The target is a cupin domain-containing protein from Nocardioides.

Target sequence: MTTTDLNGDLTWIEHTVSGSDKPTRMVMLHASAERNTRTVLVEFPPSWTRDAVGHQPSGEEMVILAGSLSISGHTAPAGSYLLVEPRATRSATSVEDGTRALVWFSGPGGGWTDGSAEDAGAITTGPVEVGLSRAPSDRMPGSVSVHIDLAEQTFPTDVDVLWTDHGRWAHVASGDVVPGLTGTAVVRHWG

Starting minibinder sequence: KTIVLTIKDVKDLIETNGEEDDFLFDTLSPLINILKPKDEEDKKRKEEAKETIRKIKEKRKKKQ

In silico complex, binder last:
């Protein structure tokens, strides 16, 4: 089992998010064709903004690794978890210089629609710490949990594990061994 | 450089979801040109993926 060093020599691409002012840099860490989900490491350029007001059909979750991201009046500094539910109204999005985030996409990307949806989801944020969790729901399948000194173990579903103190990440298939590393681990359970 | 997605992964994702998922298509399409094939089978996969990308781009233009 091999983990990925998020500060290592990775394969970057550029992508301009619809309605934003300039491209971001991304590493496509993992993708599932079956679920149509992705894990992406994102680096924002200085003074990046997305002034467009709109929504997307799929949810996004992220951990802010460096800097700070503001969206729709919420501010998520480094060490924060941010949840953008399906069709949540996204507005006034900006970052501090040096912002990096690990992003989990829970369905098809894109599909931007201007304005607000009648069935709009919520945006929530909070510090990554033991006690933080997100339960599965009709809007957001899978779950998230946070652990200290996550023991070497297996999970009954595919998981992503982000070791924030080490800047390391792994995608681990159901039944395969997740290594035990010290520090804070954020686990995204895909099933 | 650490390669997290393989040419096979990118090809399969574009073939399965590339037509309906614009974000996936736009982010994975440029990656196929960056990834180095490890053998002749990967070279074939890379060329097939490029052809699929071309066909999807043509379909998107006709819809717009």
């Amino acid at each position: 089992m091999t983990t990925t060093d998020l500060n290592g020599d990775l394969t970057w691409i550029e992508h301009t998010v619809s309605g934003s002012d300039k491209p971001t840099r991304m590493v496509m860490l993992h993708a599932s064709a079956e679920r149509n989900t992705r894990t992406v490491l994102v680096e924002f350029p200085p003074s990046w903004t997305r002034d467009a007001v709109g929504h997307q059909p799929s949810g996004e979750e992220m951990v802010i690794l460096a800097g700070s991201l503001s969206i729709s009046g919420h501010t998520a500094p480094a060490g924060s978890y941010l949840l953008v539910e399906p069709r949540a109204t996204r507005s006034a999005t900006s970052v501090e210089d040096g912002t990096r985030a690990l992003v989990w996409f829970s369905g098809p990307g894109g599909g931007w629609t201007d304005g607000s949806a009648e069935d709009a989801g919520a945006i929530t944020t909070g510090p990554v710490e033991v006690g933080l969790s997100r339960a599965p729901s009709d809007r957001m399948p899978g779950s998230v949990s946070v652990h200290i000194d996550l023991a070497e173990q297996t999970f009954p579903t595919d998981v992503d594990v982000l070791w924030t103190d080490h800047g390391r990440w792994a995608h681990v298939a159901s039944g395969d061994v997740v290594p035990g590393l010290t520090g804070t681990a954020v686990v995204r359970h895909w099933g | 450089k650490t390669i997290v997605l393989t040419i096979k992964d990118v090809k399969d994702l574009i073939e399965t979801n590339g037509e309906e998922d614009d974000f996936l298509f736009d982010t994975l399409s440029p990656l196929i040109n960056i990834l180095k094939p490890k053998d002749e089978e990967d070279k074939k996969r890379k060329e097939e993926a490029k052809e699929t990308i071309r066909k999807i781009k043509e379909k998107r233009k006709k819809k717009q």

All structures and effects on binding here are computed predictions, not measurements.

Problem 1. In the starting binder, Lys1 rests on target Asp9, Phe23 nestles among target His15, Met26, Arg38, Phe105 and Gly109, and Asp26 grazes target His15. Does K1L+F23R+D26Y retain, exceed or fall short of the starting design's binding?

Solution. Predicted binding falls far short, with no reliable placement on the target. Putting a charge into the largely nonpolar site around binder Phe23 is a plausible cause. The start remains the running best.

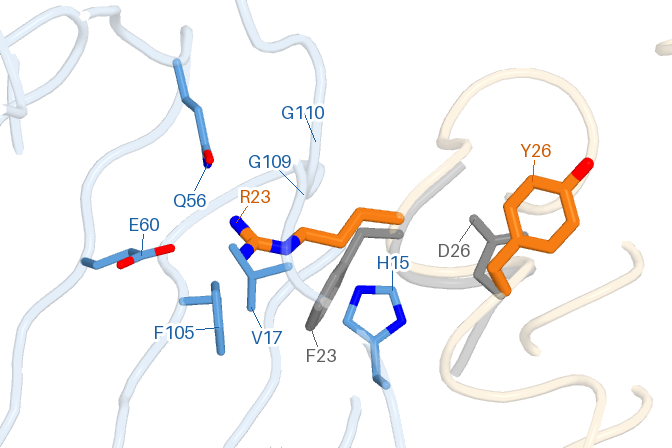
F23R+D26Y overlaid on the earlier pose near target His15, Phe105 and Gly109, with old side chains gray, new ones orange and target residues blue. Each close-up shows one of several predicted models, with close polar atoms joined by dashes; the discussion ignores those that don't recur across predictions.

Problem 2. Binder Lys1 touches target Asp9, Leu28 lies against target Met28, and Ile34 skims target Thr11, Trp12 and Ile13. Could K1N+L28E+I34Y boost binding?

Solution. No, predicted binding drops sharply, and no convincing complex forms. Glutamate may be a poor partner for the greasy side chain of target Met28.

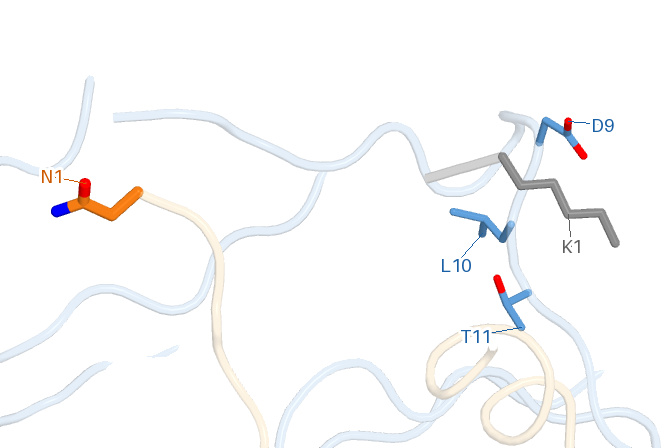
K1N overlaid on the earlier pose, beside target Asp9, Leu10 and Thr11.

Problem 3. Binder Asp21 forms a salt bridge with target Arg38, hydrogen-bonds to target Asn36 and the Gly109 backbone, and touches target Pro108. Binder Lys1 meets target Asp9, while Leu24 brushes target Asn36 and Arg38. Does K1S+D21M+L24S weaken or strengthen the grip?

Solution. It greatly strengthens the predicted grip, and all three swaps enter the running best. The binder shifts: its Ser24 hydrogen-bonds to target Arg38, Ser1 makes a backbone hydrogen bond to target Asp176, and Met21 keeps only target Pro108. Binder Leu5 and Asp9 gain contact with target Ala31, while Thr16 loses target Ala33. A small hydroxyl may suit the polar patch at target Arg38 better than leucine, though no swap can be credited alone.

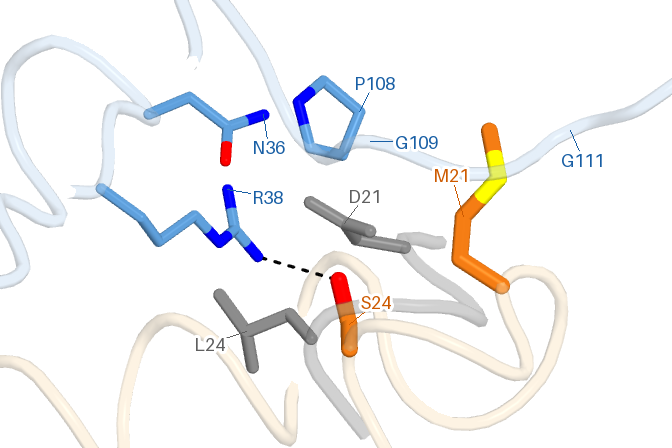
D21M+L24S near target Asn36, Arg38 and Pro108.

Problem 4. Binder Asp9 and Leu13 both contact target Ala31, Ser32 and Ala33, with Leu13 also reaching target Asn36 and Arg38. Binder Leu28 meets target Met28. Does D9E+L13A+L28Q improve recognition?

Solution. No, modelled recognition worsens greatly, leaving the binder's position uncertain. Losing both leucines probably removes nonpolar packing from both interface helices.

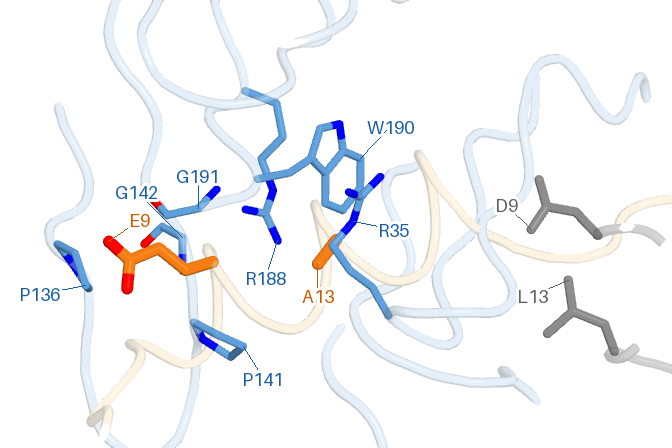
L13A+D9E overlaid on the earlier pose, with target Arg35, Pro141 and Trp190.

Problem 5. Binder Thr2, Leu28 and Ile34 touch target Met1, Met28 and Thr11, respectively. What happens to binding with T2V+L28Q+I34V?

Solution. Binding is expected to deteriorate badly, and no dependable arrangement emerges. The valine swaps are chemically mild, so suspicion falls on the polar glutamine replacing a leucine.

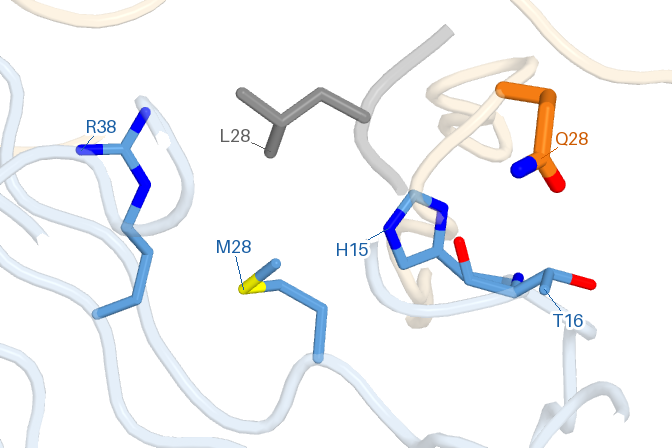
L28Q overlaid on the earlier pose, near target His15, Met28 and Arg38.

Problem 6. Binder Met21, in a loop, touches target Pro108. On the binder's second helix, Phe23 contacts target His15, Met26, Phe105, Gly109 and Gly110, and Pro30 grazes target Ile13. Does M21V+F23I+P30D match, exceed or fall short of the running best?

Solution. It falls far short in predicted binding, without a trustworthy fit. Isoleucine likely cannot reproduce the broad, flat packing of the phenyl ring.

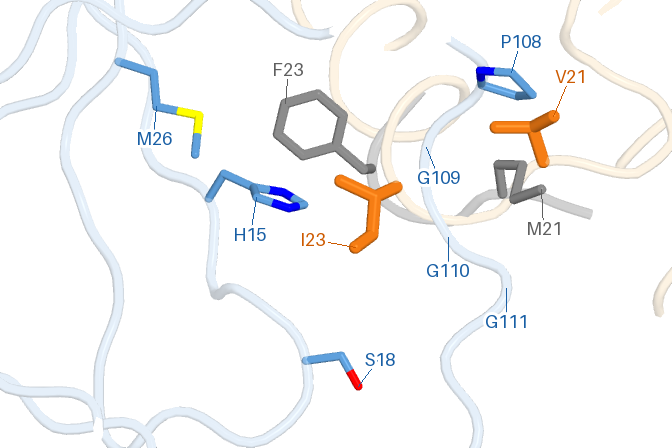
F23I+M21V near target His15, Met26 and Pro108.

Problem 7. Binder Val4 makes a backbone hydrogen bond to target His30 and touches target Trp169. Binder Asp9 lies along target Ala31 to Ala33, and Thr27 rests on target Ile13 and His15. Could V4I+D9E+T27E raise affinity?

Solution. No, predicted affinity falls steeply, and the interface is unresolved. A long, charged glutamate may fit poorly where compact threonine meets the target strand.

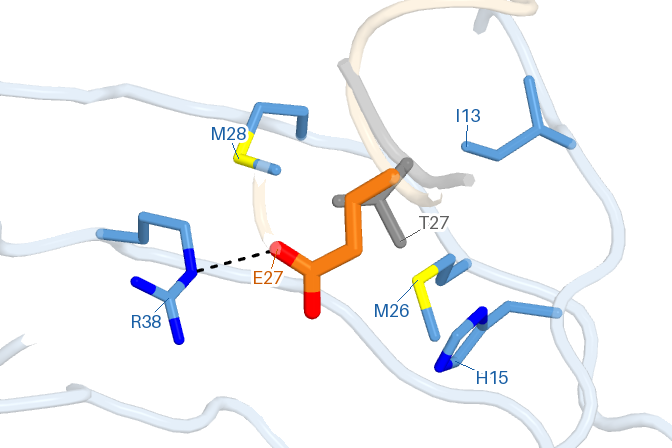
T27E near target Ile13, His15 and Met28.

Problem 8. Binder Leu5 contacts target Met28, His30 and Ala31, Asp26 touches target His15, and Leu28 also meets target Met28. Does L5Q+D26Q+L28H loosen or tighten the binder's hold?

Solution. It loosens the computed hold considerably, with no clear docking position. Both leucines around target Met28 become more polar, which probably breaks up a hydrophobic cluster.

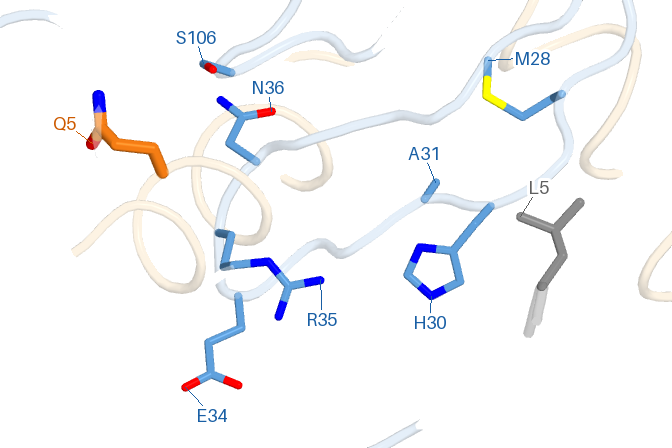
L5Q overlaid on the earlier pose, near target Met28, His30 and Ala31.

Problem 9. Binder Ser1 has a backbone hydrogen bond to target Asp176, while Leu5 and Leu28 share target Met28. Does S1A+L5A+L28N confer better recognition?

Solution. No, predicted recognition is much worse, and the binder cannot be placed reliably. Alanine stays nonpolar but is short, and asparagine is polar, so target Met28 may be left poorly covered.

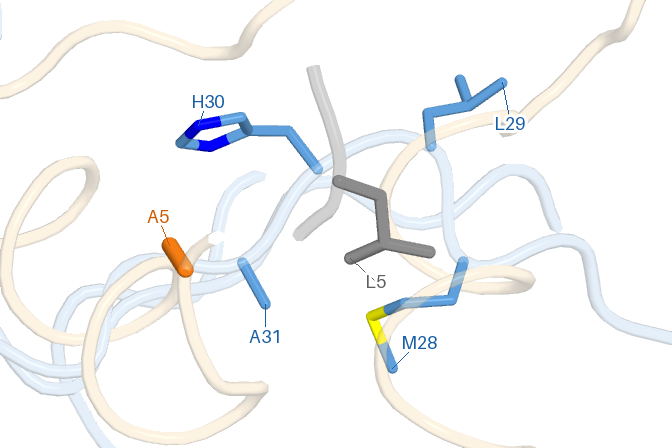
L5A overlaid on the earlier pose, beside target Met28 to Ala31.

Problem 10. Binder Leu13 spans target Ala31 to Ala33, Asn36 and Arg38. Binder Thr27 touches target Ile13 and His15, and Leu28 touches target Met28. How does binding respond to L13Q+T27L+L28Q?

Solution. It deteriorates severely in the prediction, which yields no credible complex. The new leucine apparently cannot make up for two others becoming amides, and may itself be too bulky.

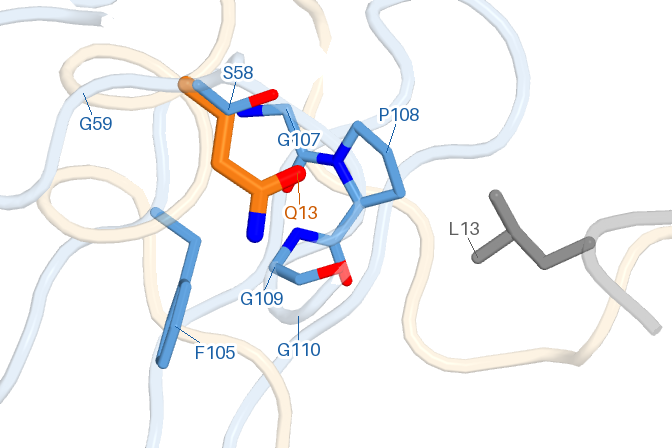
L13Q overlaid on the earlier pose, with target Phe105, Pro108 and Gly109.

Problem 11. Binder Ser1 bonds to target Asp176, Asp12 skims target Ala33, and Leu13 covers the patch around target Ala31. Does S1Y+D12K+L13R keep pace with, overtake or trail the running best?

Solution. It trails far behind in computed binding, with no settled orientation. Two new positive charges on the first helix may be unwelcome near target Arg38, especially at the cost of leucine's packing.

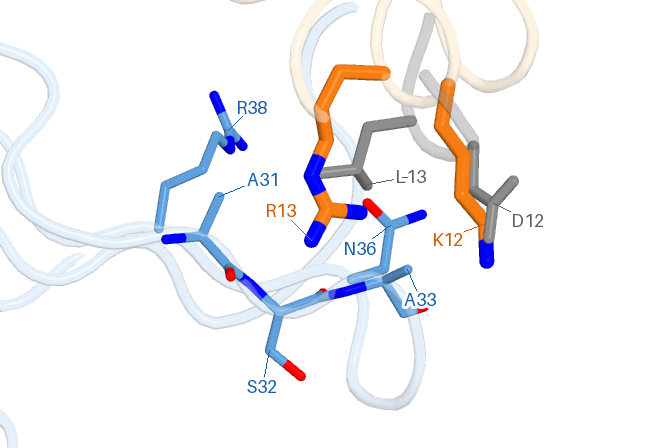
L13R+D12K near target Ala31, Ala33 and Arg38.

Problem 12. Binder Thr2 touches target Met1, Leu13 covers the target's Ala31 patch, and Thr27 meets target Ile13 and His15. Could T2I+L13M+T27E boost binding?

Solution. No, predicted binding is far weaker and the placement doubtful. T27E recurs from step 7, making it a suspect, although flexible methionine may also pack less well than leucine.

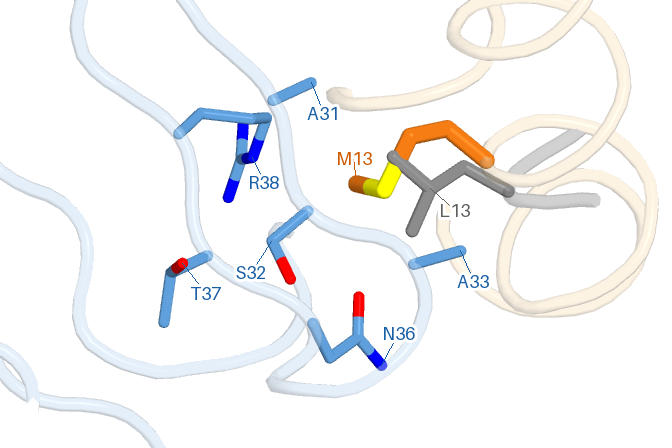
L13M near target Ala31, Ala33 and Asn36.

Problem 13. Binder Ile3 brushes target His171, Met21 rests on target Pro108, and Pro30 just reaches target Ile13. Does I3S+M21D+P30K weaken or strengthen the grip?

Solution. It strengthens the predicted grip, and these swaps join the running best. In a shifted pose, binder Ser3 makes a backbone hydrogen bond to target Thr11, and Ser1 engages target Asp9 and Thr11. The restored Asp21 hydrogen-bonds to target Asn36 while keeping target Pro108. Binder Lys30 lies against target Ile13 and bonds to the target's Glu14 backbone. These polar links seem to outweigh packing lost by binder Val4 and Leu5. Aspartate's return also suggests that methionine is not essential to the gain in step 3.

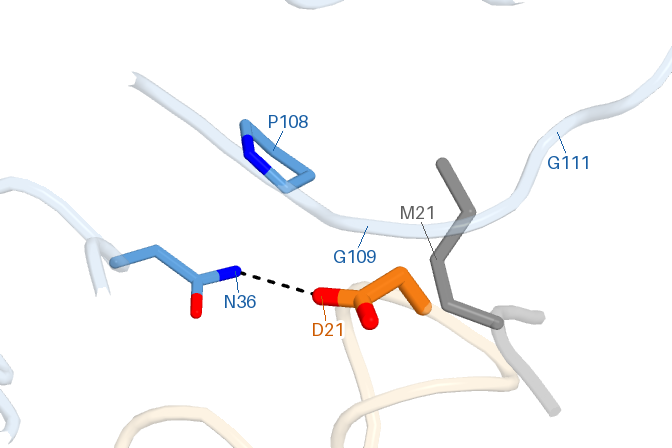
M21D near target Asn36, Pro108 and Gly109.

Problem 14. Binder Ser1 bonds to target Asp9 and Thr11, Phe23 sits among target His15, Met26, Phe105 and Gly109, and Ile34 touches target Thr11. Does S1T+F23E+I34P improve recognition?

Solution. No, modelled recognition worsens greatly. Binder Glu23 hydrogen-bonds to target His15 but lacks the ring's contacts with target Met26 and Phe105. Binder Thr1 finds no lasting partner, and Thr2 loses its backbone bonds. Binder Pro34 still touches target Thr11 but may distort its helix. Any of these could contribute.

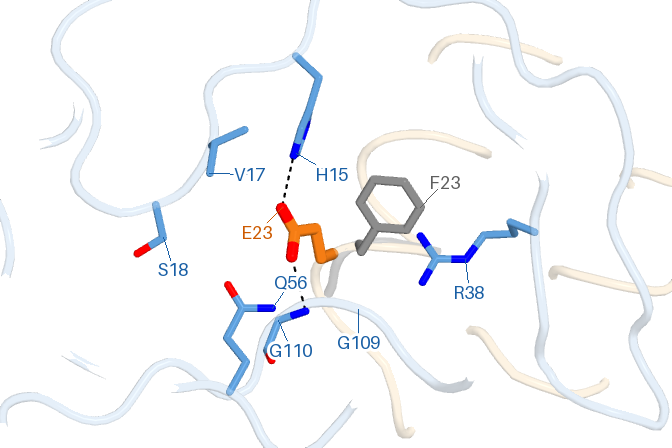
F23E near target His15, Gly109 and Gly110.

Problem 15. Binder Ser1 engages target Asp9 and Thr11, Leu13 lies on target Ala31 and Ala33, and Ile34 meets target Thr11. What happens to binding with S1M+L13V+I34V?

Solution. Predicted binding stays about level, and the running best is unchanged. Binder Val13 keeps both alanine contacts, Met1 keeps the backbone bond to target Asp9, and Val34 only grazes target Thr11. Valine seems to supply enough nonpolar surface at position 13, and added packing by binder Val4 and Leu5 may offset small losses.

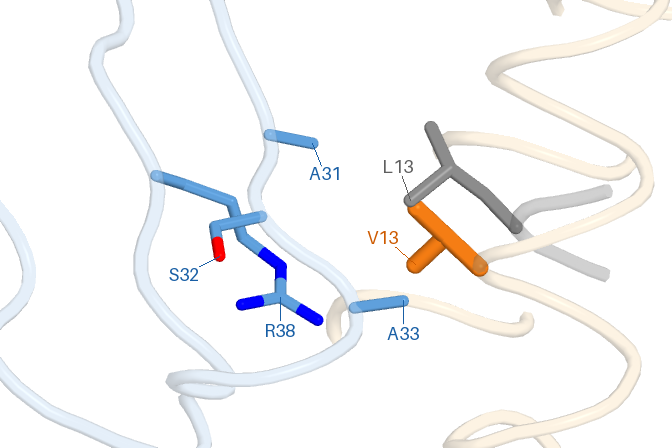
L13V near target Ala31, Ser32 and Ala33.

Problem 16. Binder Asp21 contacts target Asn36 and Pro108, Phe23 occupies the site by target Met26 and Phe105, and Asp26 hydrogen-bonds to target His15. Does D21L+F23Y+D26Y retain, exceed or fall short of the running best's binding?

Solution. It is predicted to fall far short, with no well-defined complex. Both aspartates' side-chain hydrogen bonds are presumably lost, and the hydroxyl of binder Tyr23 may not fit the ring's site.

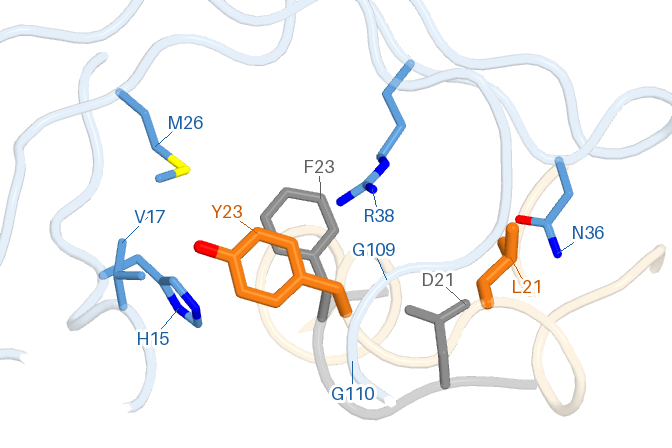
F23Y+D21L near target His15, Met26 and Asn36.

Problem 17. Binder Glu20, Asp21 and Ser24 all hydrogen-bond to target Asn36, and Ser24 also bonds to target Arg38. Could E20R+D21N+S24R increase affinity?

Solution. No, expected affinity drops heavily, and no reliable binding mode appears. Removing two acids and adding two bulky arginines near target Arg38 likely brings repulsion and crowding.

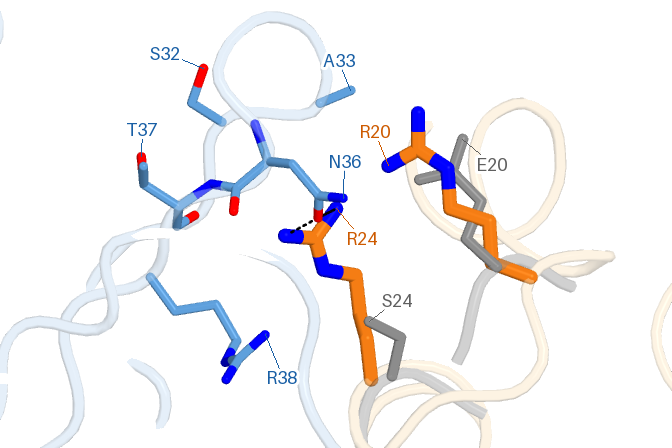
S24R+E20R near target Ala33, Asn36 and Arg38.

The best design overall comes from step 13. It carries K1S+I3S+L24S+P30K and is predicted to bind far better than the start.

Final sequence: STSVLTIKDVKDLIETNGEEDDFSFDTLSKLINILKPKDEEDKKRKEEAKETIRKIKEKRKKKQ

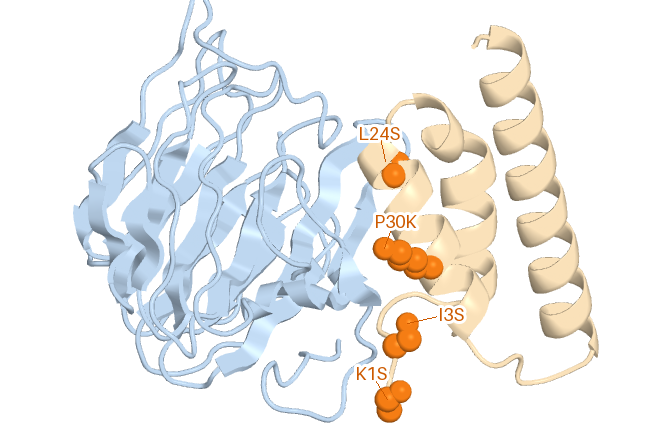
The final complex, with the target pale blue, the binder pale orange and side chains that differ from the start as orange spheres.

Because swaps always come in groups, the preferences at single positions are inferences. The predictions favor a nonpolar center: phenylalanine at binder position 23 against target His15, Met26 and Phe105, leucines at 5 and 31 on target Met28, leucine or valine at 13 over target Ala31 and Ala33, and compact threonine at 27. They also favor keeping binder Leu28. Every variant with a polar residue there fares badly, although the final contacts, which omit it, do not explain why.

Around that center, the predictions favor hydrogen bonding. The binder's first three residues run along target Asp9 and Thr11, largely through backbone bonds. Binder Glu20, Asp21 and a small Ser24 face target Asn36 and Arg38, while binder Asp26 and Lys30 reach target His15 and the Glu14 backbone. The predictions argue against replacing binder Phe23, enlarging binder Thr27, making the binder's interface leucines polar, or bringing bulky positive side chains toward target Arg38.